The target is a bacterial dinitrogenase iron-molybdenum cofactor biosynthesis domain-containing protein.

Target sequence: MKIAVTAREQDLNSVIDPRFGRCFYFILVDLKTNETEIIDNMGEDVSGGAGIQAAQKLVKKDVEAVITGNVGPNAMEILQAAGIKVYQAVDSNVKENITKFQAGELNLITTPNANKKAGLKSWWK

Starting nanobody sequence: QLQLVESGGGLVQAGGSMRLSCAASRNIEGLLVGWHRQAPGKQRELVAKILIRATTYADSVKGRFTISRDNTKNTVYLQMNSLKVEDTAVYYCAARDFSSGREYWGQGTQVTVSS

A model of the two together, with the target as the first chain:
């Protein structure tokens, strides 16, 4: 199982970056192997698509869950379409949030109503 | 604008196989693309969708159908195996562009499974 955590620094002692789309880094952890990967997300905000681009990066990396604070509607739609679950980070460092995730102690952020568009129903559910 | 053209439908016997193709008029990498179907007198339902590397299937087709994509050809495929009479429907290719919020639909292709 590969997870992502939004972080201000490049290591597990970093504080959480509460912003999904504009976080400084994604720290990816494979929970089976404990391998880590850092995705530099700084400087990605061009034309207001940061949330979309950030979500697509996680889809490309086969991420199954993300631990973060704030997720905009466009990003959430992509994460949900890809089956990536979103968990609310607690006010602590990345390592503590991973520990709580593995213990089942983080809250799942439920689906925002990103598909309230003019269409009467979501054809993609 | 994005145009989607389905092909590969037709008549097939139960237990048989068929592959549908959805050719797009431009690059679809990063778009949500999928197949929906509508049987006579029924509501349209999602069959399968693909976003980058992530795939999702309706429960009724899991293990029998496979969605795939060839970005060099701007084409999405639906491989349908172990076909059943209840798979008889018009199959539509659809795409969603998250940045614009727009959805695009093909004209549909008929799949008929005879017993």
């Amino acid at each position: 199982m590969k997870i992502a955590v939004t972080a201000r620094e490049q290591d597990l002692n970093s504080v959480i970056d509460p912003r999904f789309g504009r976080c400084f880094y994604f720290i990816l952890v494979d929970l089976k192997t404990n391998e880590t990967e850092i995705i530099d997300n700084m400087g990605e905000d061009v034309s207001g698509g940061a949330g979309i681009q950030a979500a697509q990066k996680l889809v490309k990396k086969d991420v199954e869950a993300v631990i973060t604070g704030n997720v905009g509607p466009n990003a959430m739609e992509i994460l949900q379409a890809a089956g990536i679950k979103v968990y609310q980070a607690v006010d602590s460092n990345v390592k503590e949030n991973i520990t709580k995730f593995q213990a089942g102690e983080l809250n799942l952020i439920t689906t925002p109503n990103a598909n309230k568009k003019a269409g009467l129903k979501s054809w993609w559910k | 604008q994005l145009q989607l053209v389905e092909s590969g439908g037709g008549l097939v016997q139960a237990g048989g196989s068929m592959r549908l193709s959805c050719a797009a008029s431009r690059n679809i990498e990063g778009l949500l693309v999928g197949w929906h179907r509508q049987a006579p007198g029924k509501q349209r339902e999602l069959v399968a969708k693909i976003l980058i590397r992530a795939t999702t299937y309706a429960d009724s087709v899991k293990g029998r159908f496979t969605i795939s994509r060839d970005n060099t050809k701007n084409t999405v495929y639906l491989q349908m195996n172990s076909l059943k009479v209840e798979d008889t429907a018009v199959y539509y290719c659809a795409a969603r562009d998250f940045s614009s919020g727009r959805e695009y639909w093909g004209q549909g292709t008929q799949v008929t499974v005879s017993s």

All structures and outcomes here are computed rather than measured, with each effect judged by comparing predicted interfaces.

The first trial makes V33E/F98Y in the starting nanobody, which is the initial working design, and the variant is predicted to bind much more weakly. Binder Val33 grazes target Trp124, while Phe98 in CDR3 lies against target Glu77 and Ile78. The variant cannot be placed reliably, so a penalty for adding polar groups is only an inference.

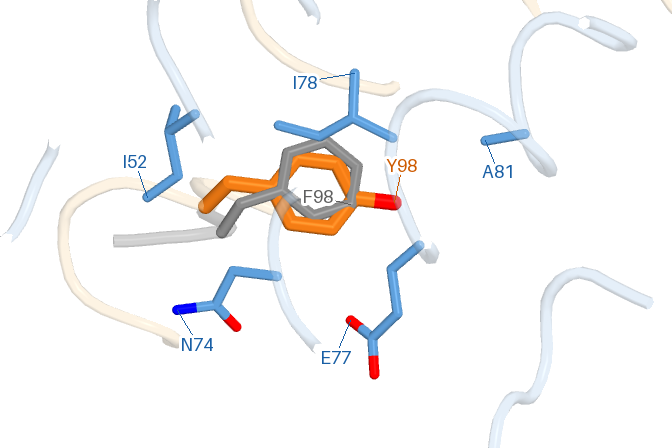
F98Y, with the old side chain gray, the new one orange, and target residues including Glu77 and Ile78 blue. Here and below, any dashes link polar atoms that lie close in one sampled model; the text counts only contacts that most of the models share.

R96Y/E103I also gives far weaker predicted binding. Binder Arg96 forms a salt bridge with target Glu77 and rests on Trp124, to which binder Glu103 hydrogen-bonds. The replacements cannot preserve those polar interactions, and their own contacts are uncertain.

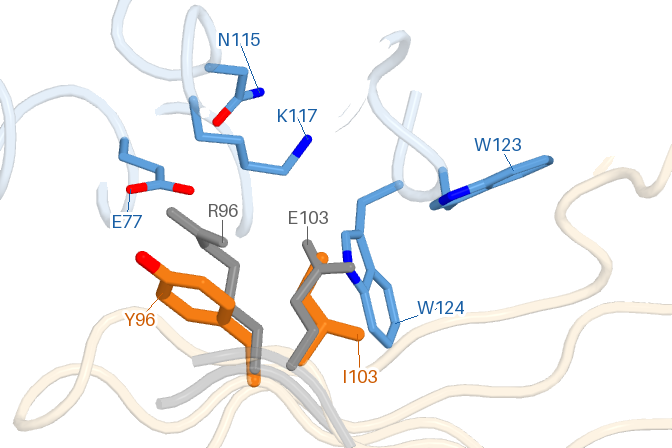
R96Y/E103I laid onto the working design's pose, near target Glu77, Trp123 and Trp124.

With L32G/R53E, the nanobody is expected to bind much more weakly. Its Leu32 touches target Ala81 and Trp124, and its Arg53 bonds to the backbone of target Lys60 and pairs with Asp62. No dependable pose emerges, but lost hydrophobic surface and repulsion from Asp62 are both plausible costs.

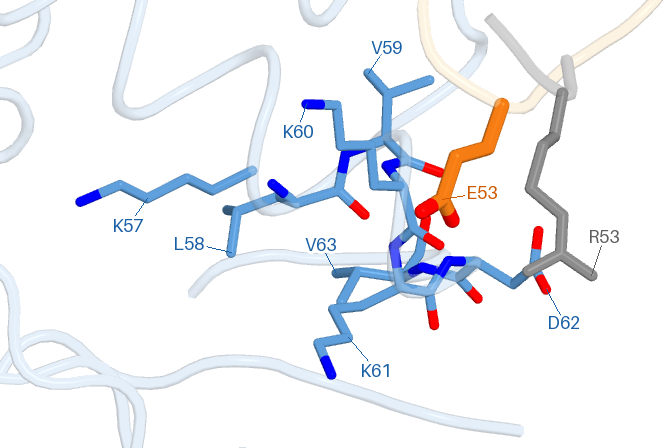
R53E laid onto the working design's pose, near target Lys60 and Asp62.

A94G/F98M is predicted to bind far more weakly. Glycine removes the methyl group that binder Ala94 sets against target Trp124, and methionine replaces the Phe98 ring with a flexible chain. Either might loosen the fit, though the new geometry is unresolved.

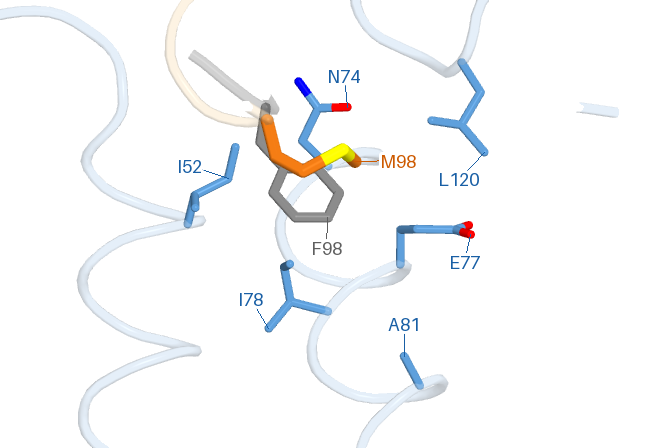
F98M beside target Asn74, Glu77 and Ile78.

R53Y/R96G sharply weakens predicted binding and leaves the pose uncertain. It removes both binder arginines that pair with target Asp62 and Glu77, and the effects of the two losses cannot be separated.

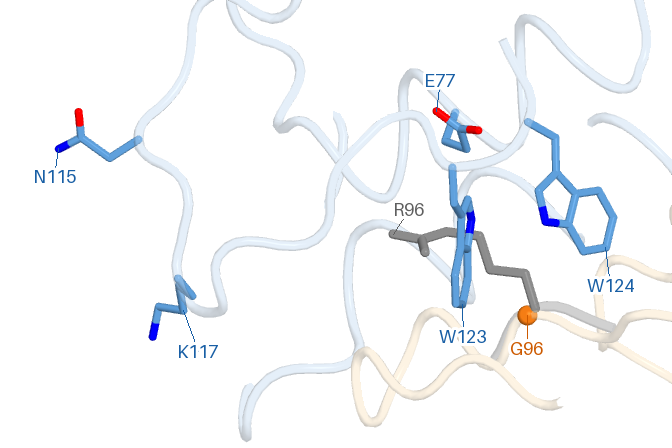
R96G near target Glu77 and Trp124.

The L32I/S99L variant is modelled as binding much more weakly. Isoleucine moves a branch closer to the backbone where binder Leu32 meets target Ala81 and Trp124, and leucine enlarges binder Ser99, which only brushes target Ile52. Without a reliable pose, the contacts do not explain the loss.

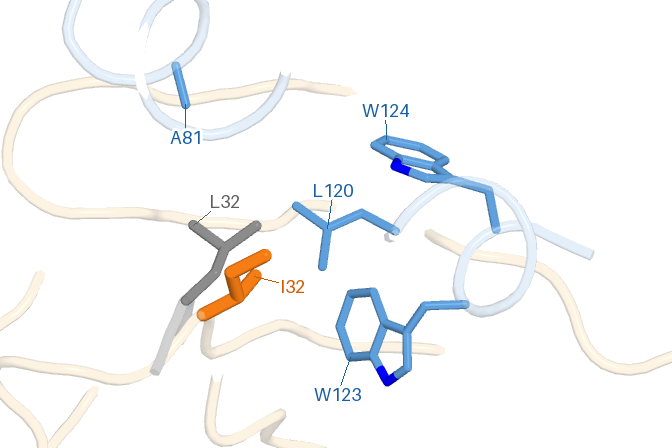
L32I among target Ala81, Leu120 and Trp124.

For G30L/T55I, the prediction is again far weaker binding. Gly30 in CDR1 hydrogen-bonds through its backbone to target Gln56, whereas binder Thr55 has no consistent partner. Leucine may restrict the loop, but the variant's placement is too uncertain to tell.

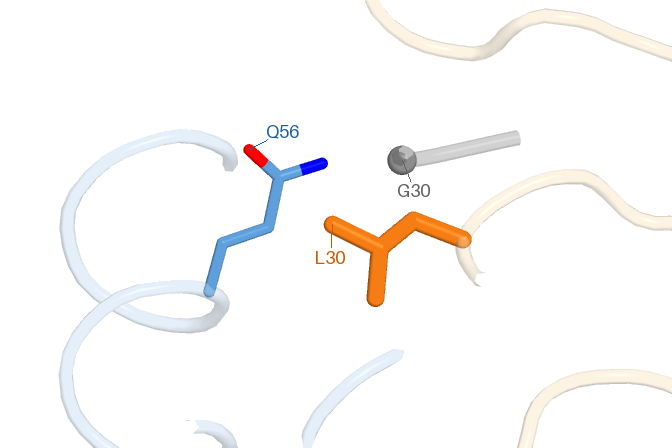
G30L beside target Gln56.

G30M/S99G is predicted to bind more weakly, though by less than the preceding variants. It adds a side chain near target Gln56 and removes a small one near target Ile52. The new contacts are undetermined, leaving the cause open.

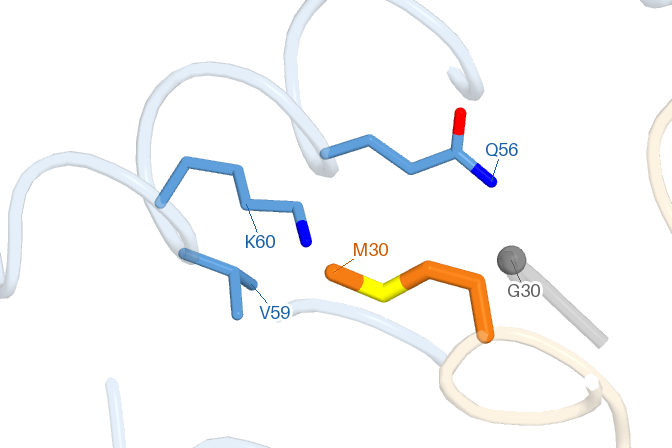
G30M near target Gln56, Val59 and Lys60.

L51I/R96I is expected to bind much more weakly, and no clear pose results. Leu51 in CDR2 sits against target Ile78 and Ala81, where a change in branching could matter. Isoleucine at binder position 96 also forfeits the salt bridge to target Glu77.

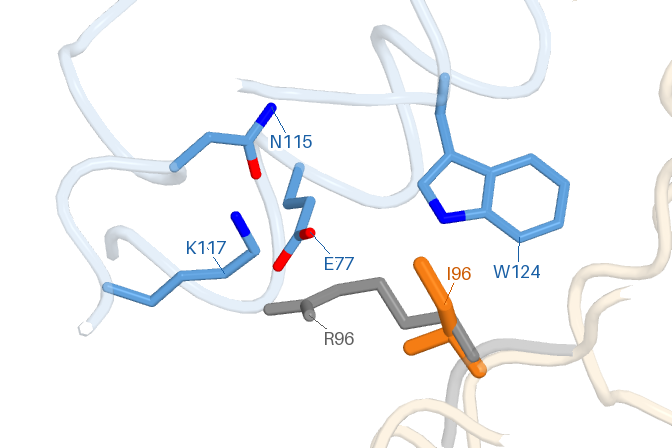
R96I laid onto the working design's pose, near target Glu77 and Trp124.

G34L/F98Y yields far weaker computed binding and no trustworthy pose. Binder Gly34 lies just within reach of target Trp124, so leucine might crowd that ring. F98Y has now appeared in two unfavorable pairs, but never alone.

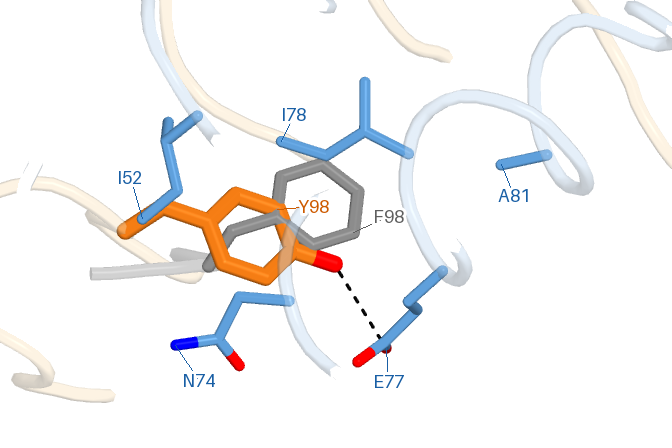
F98Y beside target Ile52, Glu77 and Ile78.

With I52V/F98I, predicted binding is much weaker. The binder's Ile52 lies along target Gln56, Val59 and Lys60, and its Phe98 along target Glu77 and Ile78. Both replacements are smaller and may cover these helices less fully, although their positions are unsettled.

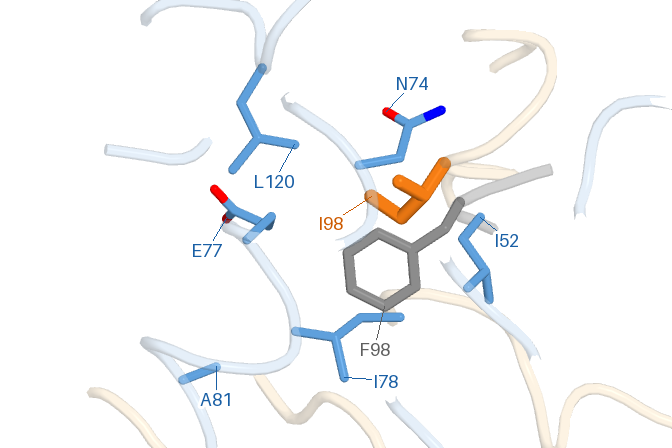
F98I near target Asn74, Glu77 and Ile78.

L51N/E103I is predicted to bind far more weakly, so the starting sequence remains the working design. Asparagine makes the binder polar where Leu51 meets target Ile78 and Ala81, while isoleucine cannot replace Glu103's hydrogen bond to target Trp124. No firm pose is available to test either explanation.

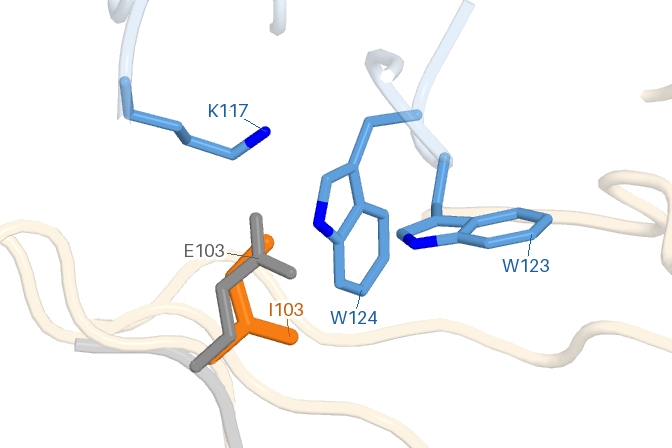
E103I laid onto the working design's pose, near target Trp123 and Trp124.

G30F/R53K is predicted to bind more tightly and becomes the working design. The pose shifts. In place of glycine's backbone hydrogen bond, binder Phe30 lays its ring against target Gln56, Val59 and Lys60. Binder Lys53 gives up arginine's contacts with target Lys60 and Asp62, instead making a backbone-to-backbone hydrogen bond with Ala81, bonding to the backbone of Ala82 and resting against that residue.

The binder's Ile52 meanwhile leaves target Gln56 and Lys60 for the nonpolar Ile78, Ala81 and Ala82, and binder Leu51 loses its contact with Ile78. The gain may come from this redistribution of hydrophobic side chains across the helices, and neither substitution can claim it alone.

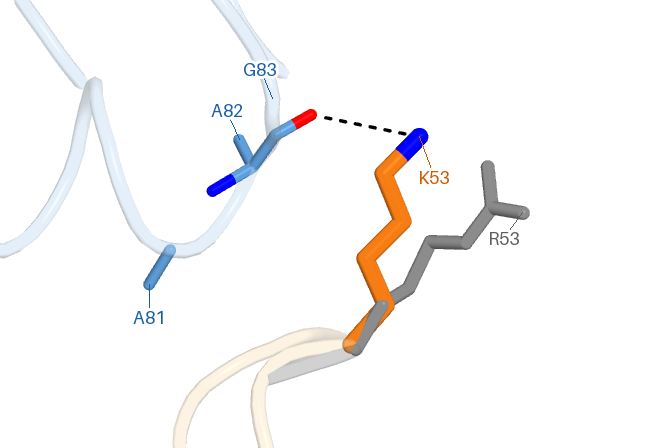
R53K, with the old binder laid onto the new pose, near target Ala81, Ala82 and Gly83.

R96Y/S99M tightens predicted binding further, and both substitutions are carried forward. In the shifted pose, binder Arg96 touches target Leu120 and Trp124 but no longer pairs with Glu77. Tyr96 keeps those contacts, reaches target Gly119 and hydrogen-bonds to its backbone. Binder Met99 settles against target Gly49, Ile52 and Gln53, in a region serine only skims.

R96Y fared poorly earlier, when it accompanied E103I and cost a salt bridge. The contrast suggests that its value depends on the pose or on the accompanying substitution.

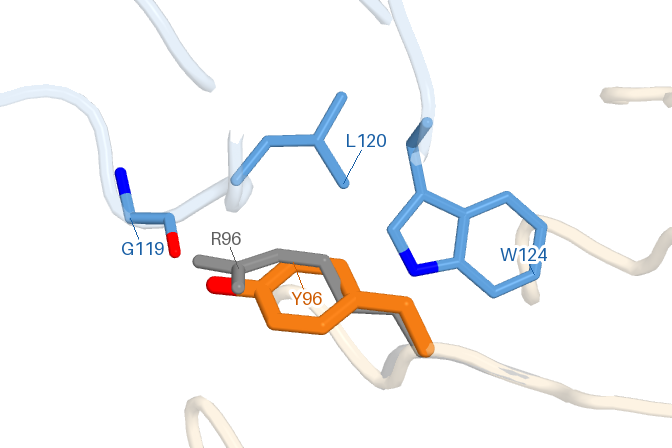
R96Y beside target Gly119, Leu120 and Trp124.

G34M/K53W is expected to bind much more weakly and is not retained. Binder Trp53 loses lysine's hydrogen bonds to target Ala81 and Ala82, keeping only a glancing contact with Ala81. Binder Met34 and Tyr96 gain contact with target Trp123, but the binder's Leu32, His36 and Ala94 lose their packing against target Leu120, Trp123 and Trp124, respectively. Filling the space at Gly34 may therefore disturb an existing fit.

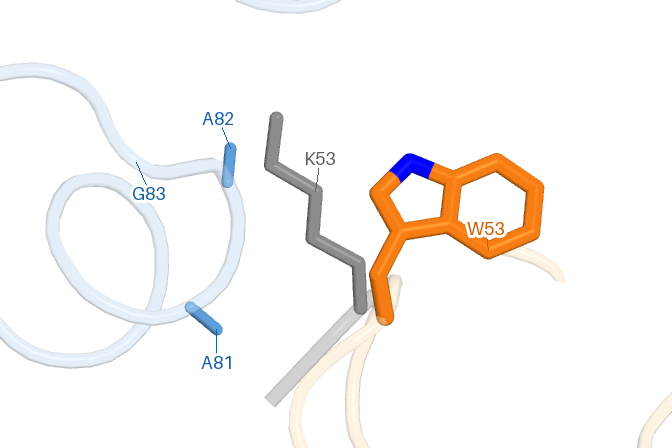
K53W near target Ala81, Ala82 and Gly83.

With L32I/E103M, the nanobody is predicted to bind more tightly, and the pair joins the working design. Binder Ile32 touches target Leu120 and Trp124, as leucine does. Binder Met103 trades glutamate's hydrogen bonds to target Trp123 and Trp124 for nonpolar contact with both. Elsewhere, binder Leu51 gains target Glu77, and Tyr96 loses its interactions with target Gly119.

A flexible methionine may suit the two indole rings better than a carboxylate does. Its share of the gain is unknown, however, and the earlier E103I pairs caution against assuming that any hydrophobic residue will serve.

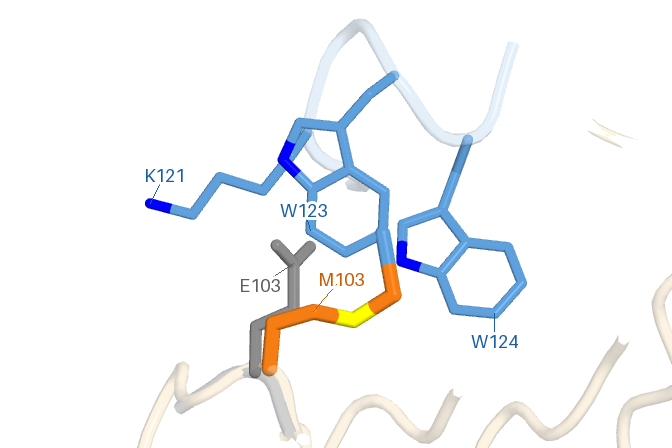
E103M beside target Lys121, Trp123 and Trp124.

Y96L/M103F makes predicted binding far weaker and is dropped. Whereas binder Tyr96 lies against target Leu120 and Trp124, Leu96 scarcely reaches the two tryptophans. Binder Phe103 keeps target Trp123 but loses Trp124. Reduced enclosure of Trp124 is a likely explanation.

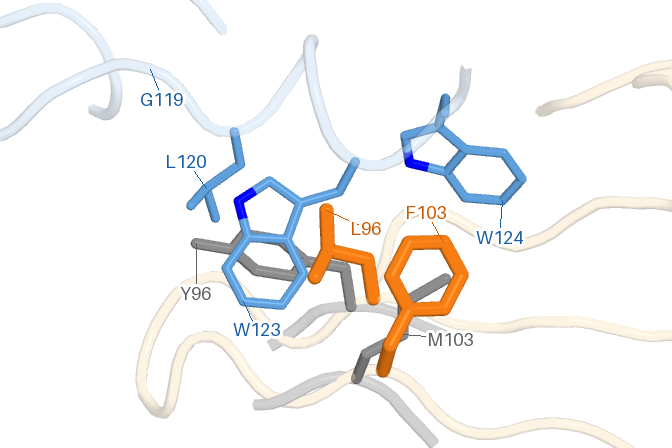
Y96L/M103F near target Leu120, Trp123 and Trp124.

F30L/K49M is predicted to bind much more weakly, leaving the working design unchanged. Leucine removes the binder's ring from target Gln56, Val59 and Lys60, and methionine cannot make binder Lys49's hydrogen bond to the backbone of target Trp124. Either loss could matter, but the variant has no reliable pose.

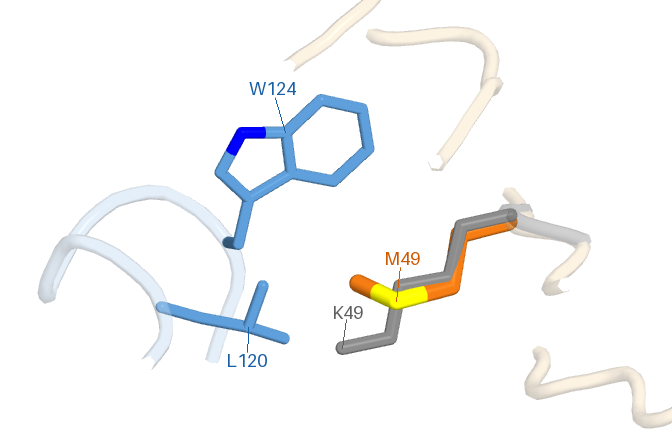
K49M laid onto the working design's pose, near target Leu120 and Trp124.

The best design overall carries G30F/L32I/R53K/R96Y/S99M/E103M. It is predicted to bind far more tightly than the starting nanobody, with moderate confidence in the modelled interface.

Final sequence: QLQLVESGGGLVQAGGSMRLSCAASRNIEFLIVGWHRQAPGKQRELVAKILIKATTYADSVKGRFTISRDNTKNTVYLQMNSLKVEDTAVYYCAAYDFMSGRMYWGQGTQVTVSS

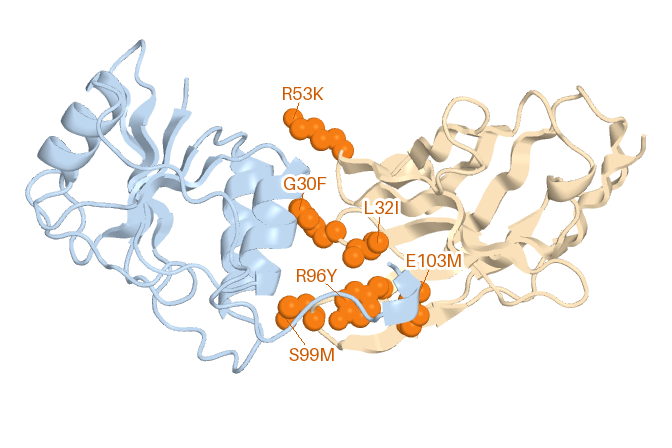
The whole final complex, with the target pale blue, the binder pale orange and side chains that differ from the start as orange spheres.

The predictions favor a binder that surrounds target Trp123 and Trp124 with aromatic and aliphatic side chains. Binder Ile32, Ala94, Tyr96 and Met103 do this together with framework His36, Leu46 and Trp105, while His36 and Lys49 hydrogen-bond to the tryptophans' backbone. Along the target helices, they favor aromatic rings at binder positions 30 and 98, aliphatic residues at 51 and 52, methionine at 99, and lysine at 53 beside target Ala81 and Ala82.

They disfavor variants that add bulk at binder Gly34, replace the rings at 30, 96 or 98 with aliphatic chains, put aromatic rings at 53 or 103, or remove the amine of Lys49. Because every substitution is tested in a pair, these preferences apply most securely to the combinations and poses in which they appear.